Side-chain swaps in a minibinder against a bacterial short chain dehydrogenase

The target was a bacterial short chain dehydrogenase.

Target sequence: MRRHAFDGVVNNVALVRPQRLGEVVLDDLDDVLALNLHPAVQTVQALLPGMRARGWGRVVNISSLTILGMTQRTAYAAAKAALVSFARSWALELAGTGITVNAVAPGPTETALFRANNPPGSAGEKRYLASVPMGRFGKPHEIAATIELLLSDAAAFMTGQTLYVDGGASIGKLAF

Starting minibinder: MTLEQLKEAAKILRRLTGSDEVTARYVPDYKGRGVYHISGEKDGRRFVLYKLLPDQIPDMKITVTDDDVTAEPID

Predicted structure:
Amino acid sequence: MRRHAFDGVVNNVALVRPQRLGEVVLDDLDDVLALNLHPAVQTVQALLPGMRARGWGRVVNISSLTILGMTQRTAYAAAKAALVSFARSWALELAGTGITVNAVAPGPTETALFRANNPPGSAGEKRYLASVPMGRFGKPHEIAATIELLLSDAAAFMTGQTLYVDGGASIGKLAF
Amino acid sequence: MTLEQLKEAAKILRRLTGSDEVTARYVPDYKGRGVYHISGEKDGRRFVLYKLLPDQIPDMKITVTDDDVTAEPID
């Protein structure tokens, strides 16, 4: 078995098991939590000694807009909120080391998986579009641009932050 | 299905690193499930993105250009 030395890591697992409260299957809850959270902890812990020795590292946890609340997302939203919490705790512990830890919370993004679940013209597409003030879905490269910034030297003073890349979907609820 | 998801992840990593070639390796965990590590290099630093996939496939070298994404097994 070969271990790689990595200077930056993006924790990006997207297991979703939609279930309404009252119908949550605890084995599915456990699976969603384990698969989203365990690899992030295991990977960062394995890479941490090297990052400390080099005095440089970047950790980016991919969260989700669902951490603000979404129906049928008991397990998924909990896992994604935990990744935000990890980023804050880890950033505090690693302050002064040259290692930064941040989260990115994407809004509706036009991936192949998203389109498989929300074809053009579908009710799902309409619901998601209604929630985005910019009136469109994000492109994968628009999410990647934020990740690229967080992995760069230029982001050295950003740690413990959650960046929403969402076309405004997370804000502006006061009058609507 | 699985290969298409790897190709999508490779496009993300190409954007992050500028590399036309990335590797995807299956890394099992101790509970019988694993993730793919998609890794690349930029400016002498190595980056890894990991992705859960529903099926295990061979380890892949994935080449991403402006017009195409191809994958071939590696040992």

All structures and effects on binding described here were computed, not measured.

The first design carried K51E, in the binder's third strand, and predicted affinity stayed about the same. Lys51 had only grazed the target's Asn12, whereas Glu51 formed a hydrogen bond with it. A carboxylate is a natural partner for an asparagine amide, but such a bond competes with water, which may explain the lack of benefit. The starting design remained the reference, the best design so far and the basis for the next swap.

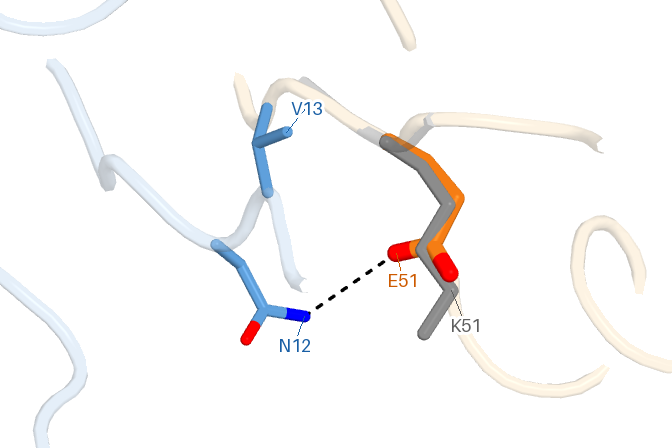
K51E beside target Asn12 and Val13, with the old side chain in gray, the new one in orange and target residues in blue. Each close-up shows one of several predicted models, with close polar atoms joined by dashes; the text counts only contacts that most of the models share.

V48W, in the same strand, was predicted to be harmful. Val48 had rested against target Phe6 and Val9 while its backbone hydrogen-bonded to those of Gly8 and Val10, pairing a binder strand with a target strand. The tryptophan design could not be placed reliably, so its contacts were unknown. The large indole ring may not have fitted where the strands met, and valine was kept.

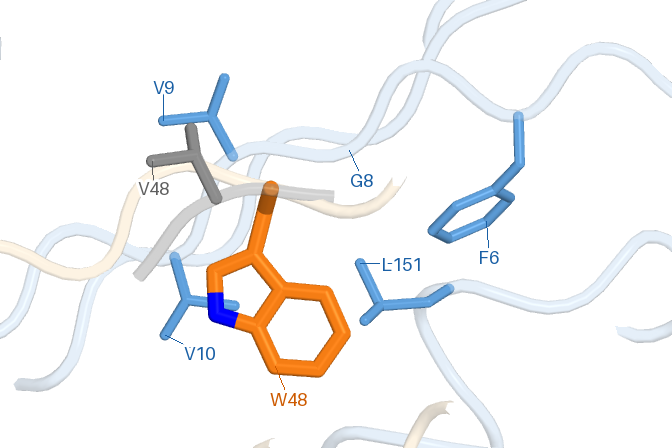
V48W with target Phe6, Gly8, Val9, Val10 and Leu151.

One position along, L49Q was predicted to be harmless. Leu49 had lain against target Val10 and Asn12, and glutamine preserved both contacts while adding a hydrogen bond to Asn12. The site apparently accepted a polar side chain of similar bulk without rewarding it, so the swap was not carried forward.

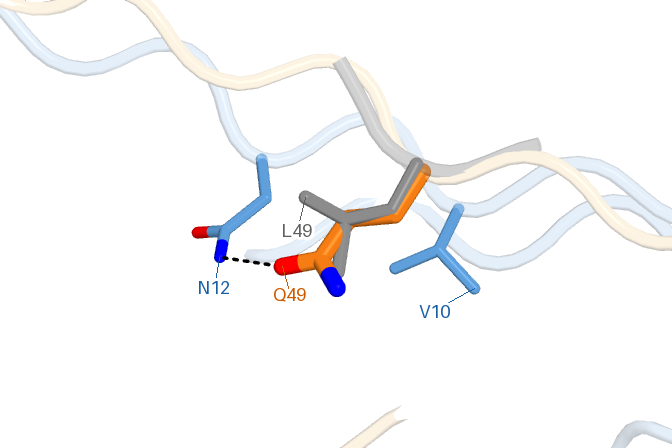
L49Q next to target Val10 and Asn12.

R45H, also in the third strand, performed about as well as the reference in silico. Arg45 had packed against target Asp7 and Trp56 and formed a salt bridge with Asp153. Histidine kept the packing and exchanged the bridge for a hydrogen bond to Asp7, while binder Leu16 gained contact with target Ala144. One polar link to this acidic patch may have substituted for another. Arginine stayed.

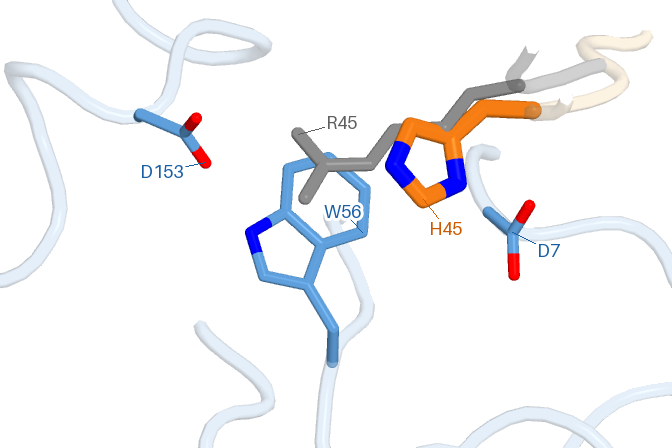
R45H among target Asp7, Trp56 and Asp153.

With K51Y, the binder was predicted to bind more weakly. The lysine had made only glancing contact with target Asn12, and the tyrosine design gave no dependable bound arrangement, so the contacts did not explain the decline. A rigid aromatic ring was perhaps harder to accommodate than a flexible chain. The swap was dropped.

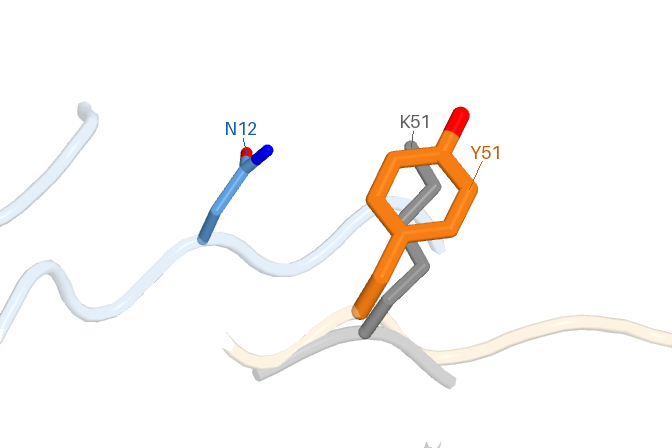
K51Y near target Asn12.

Y50V, in the third strand, increased predicted affinity by a large margin. Tyr50 had leaned on target Val9 and Thr43 and shared a backbone hydrogen bond with Val10. In this design Val50 lacked that packing, and binder Leu52 lost contact with target Leu35, but the backbone pairing now extended to target Asn12. Valine branches close to the backbone and favors an extended conformation, so it plausibly let the strands lie together over a longer stretch than the bulky tyrosine had allowed. This design became the reference.

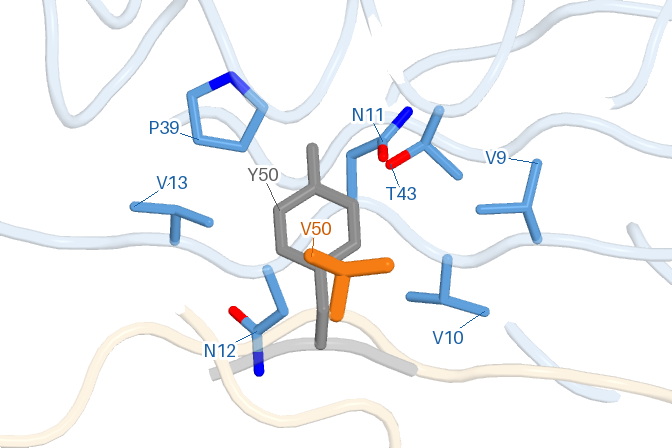
Y50V with target Val9 through Val13, Pro39 and Thr43.

Adding R15Q, in the binder's first helix, gave a design that outperformed the new reference in silico. In that reference, Arg15 had touched His141 and Ala144 on a target helix. Glutamine retained both contacts and hydrogen-bonded to the backbone of His141. Arginine had made such a bond in the starting design, so the advantage may have lain in how comfortably the shorter, neutral amide reached it. R15Q was carried forward with Y50V.

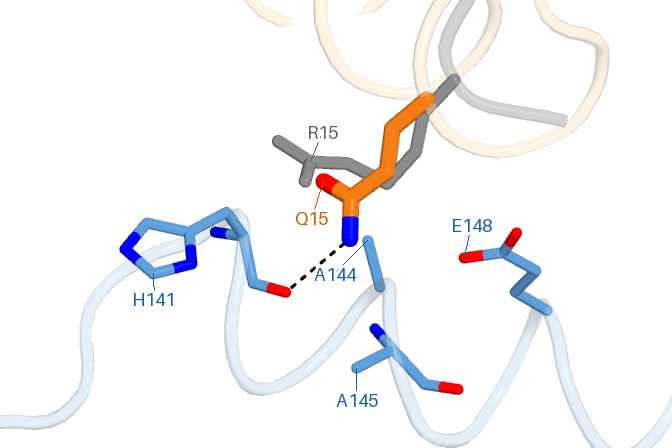
R15Q facing target His141, Ala144, Ala145 and Glu148.

Back in the third strand, L49Y decreased predicted affinity. Like leucine, tyrosine sat against target Val10 and Asn12. It also hydrogen-bonded to Asn12, and binder Lys42 gained a salt bridge with target Glu148, so the contacts offered no clear reason for the loss. Since glutamine had made similar contacts harmlessly in an earlier background, the size or rigidity of the ring was a possible cause. Leu49 was retained.

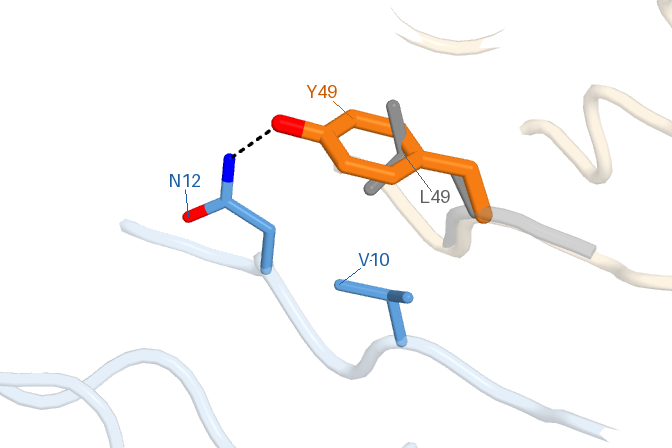
L49Y alongside target Val10 and Asn12.

Q15E, in the first helix, underperformed in silico. Glutamate still touched target His141 but lost glutamine's hydrogen bond to its backbone and the contact with Ala144. Binder Leu16 also parted from target Leu151, although binder Lys42 gained the salt bridge to target Glu148. Glutamate is nearly the same shape as glutamine, but its charged side chain cannot donate a hydrogen bond to a backbone carbonyl. That difference, perhaps with repulsion from nearby Glu148, could account for the result. The reference kept Gln15.

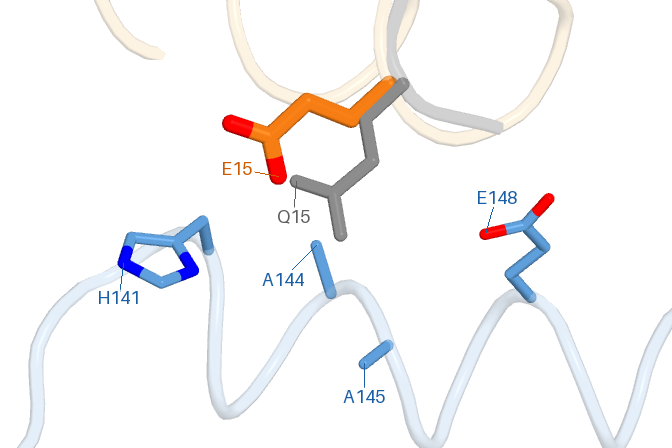
Q15E with target His141, Ala144, Ala145 and Glu148.

The design with D29V, in the binder's first strand, was predicted to bind more tightly. Asp29 had made no lasting contact with the target, whereas Val29 settled against Pro39 and Gln42 on a target helix. Its binder neighbor Tyr30 also engaged, hydrogen-bonding to target Asp31 and packing against Asp31 and Ala34. A small nonpolar group is easier to remove from water than a carboxylate, which probably helped this whole segment approach the helix. The reference became Y50V+R15Q+D29V.

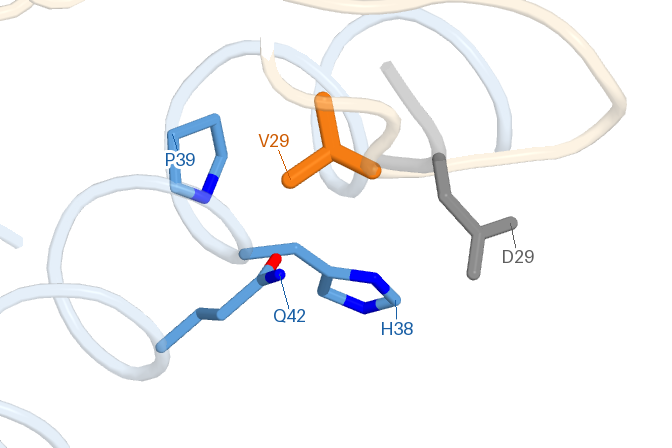
D29V beside target His38, Pro39 and Gln42.

Predicted affinity fell sharply with R45I, in the third strand. Isoleucine maintained contact with target Asp7 and Trp56 but could not replace arginine's salt bridge to Asp153. Binder Phe47 lost its contact with target Trp56, as did binder Ile12 with target Ala144, while binder Arg46 picked up packing and a hydrogen bond at target Ala5. Histidine had given up the same bridge harmlessly in the starting background, so that loss alone was an unlikely explanation. The site more probably favored a side chain with a flat, polar group able to bond to one of the aspartates. The swap was discarded.

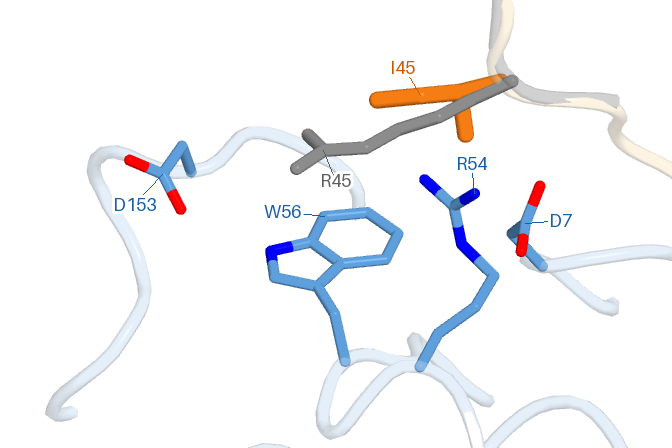
R45I among target Asp7, Arg54, Trp56 and Asp153.

I12M, in the first helix, left predicted affinity essentially unchanged. Ile12 had covered target Pro140 and Ala144, and methionine shifted the contact along that helix to Ala144 and Ile147. This looked like an even trade between hydrophobic contacts, and isoleucine stayed in the reference.

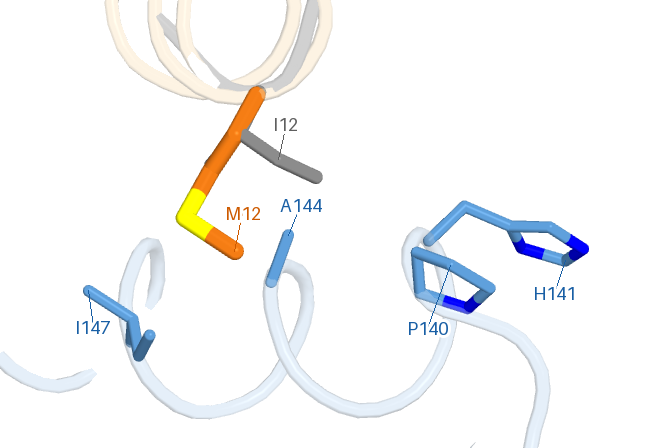
I12M with target Pro140, His141, Ala144 and Ile147.

The third-strand swap F47E was predicted to weaken binding. Phe47 had nestled against target Gly8, Trp56 and Leu151. Glutamate stayed against Gly8 and hydrogen-bonded to its backbone, but no longer reached the tryptophan or leucine. The new bond apparently could not make up for replacing an aromatic ring with a charge on a hydrophobic surface. Phenylalanine was kept.

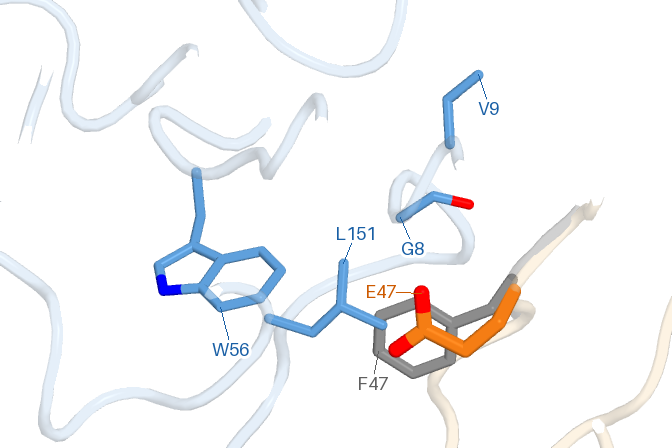
F47E near target Gly8, Val9, Trp56 and Leu151.

K11Y, in the first helix, made little difference in silico. Neither lysine nor tyrosine held a steady contact with the target. The adjacent binder residue Ile12 lost its packing against target Pro140 and Ala144 with no evident penalty, suggesting that those contacts contributed only modestly. The reference did not change.

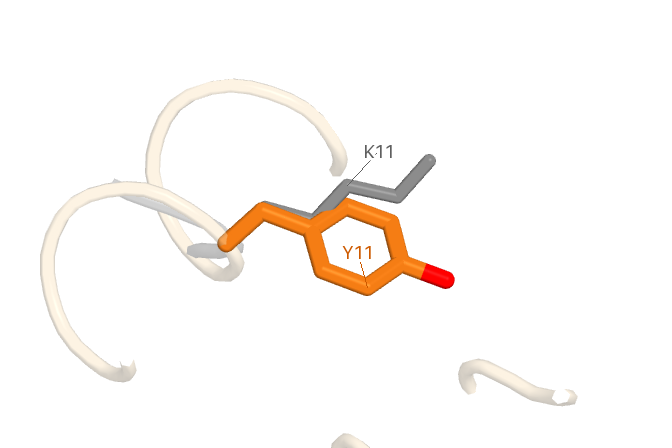
K11Y on the binder, with no target residue close enough to be drawn.

In the second strand, E41P was predicted to be harmless. Position 41 made no persistent target contact before or after the swap. Proline often disrupts strands because it restricts the backbone and lacks an amide hydrogen, but this position appeared to tolerate it. With no gain, it was not adopted.

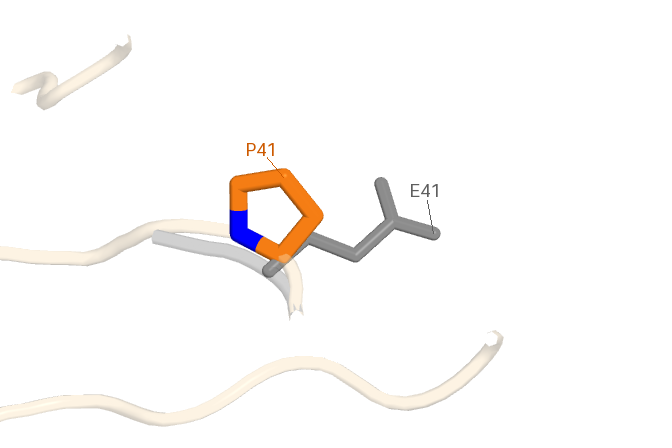
E41P on the binder, with no target residue near enough to show.

A design carrying K51Q was predicted to bind about as tightly as the reference. Lys51 had brushed target Asn12 and Val13. Glutamine formed a hydrogen bond to Asn12, and binder Val29 gained contact with target His38. As with glutamate at this third-strand position, the added bond brought no clear benefit, and lysine remained.

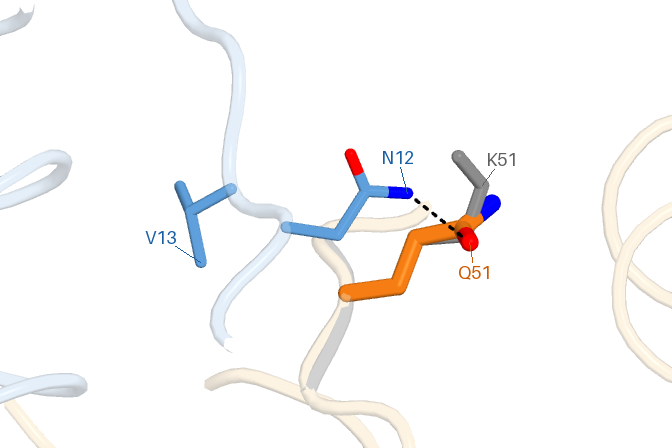
K51Q beside target Asn12 and Val13.

The best design overall was Y50V+R15Q+D29V. It far outperformed the starting design in silico, and its interface was modelled with confidence.

Final sequence: MTLEQLKEAAKILRQLTGSDEVTARYVPVYKGRGVYHISGEKDGRRFVLVKLLPDQIPDMKITVTDDDVTAEPID

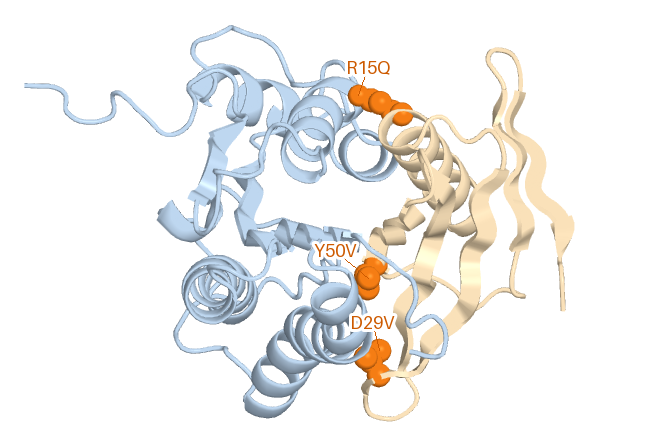
The whole final complex, with the target in pale blue, the binder in pale orange and the side chains changed by Y50V+R15Q+D29V as orange spheres.

Taken together, the predictions favored a binder whose third strand paired backbone to backbone with the target from Asp7 to Val13, through binder positions 46, 48 and 50. Compact valines suited positions 48 and 50, and in the final model Val50 also touched target Thr43. Position 47 did better with a hydrophobic ring against target Trp56 and Leu151, and position 45 with arginine or histidine beside the target's aspartates. Away from that strand, the predictions preferred a neutral hydrogen-bond donor at position 15, facing target His141, and a small hydrophobic residue at position 29, against target Pro39, with binder Tyr30 engaging the same helix.

The predictions disfavored large aromatic residues at binder positions 48 through 51, acidic residues at 15, 29 and 47, and especially isoleucine at 45. The swaps tried at positions 11, 12 and 41 were tolerated without benefit. Extra side-chain hydrogen bonds to target Asn12 never improved predicted affinity, whereas the largest gain came with a smaller side chain and longer backbone pairing.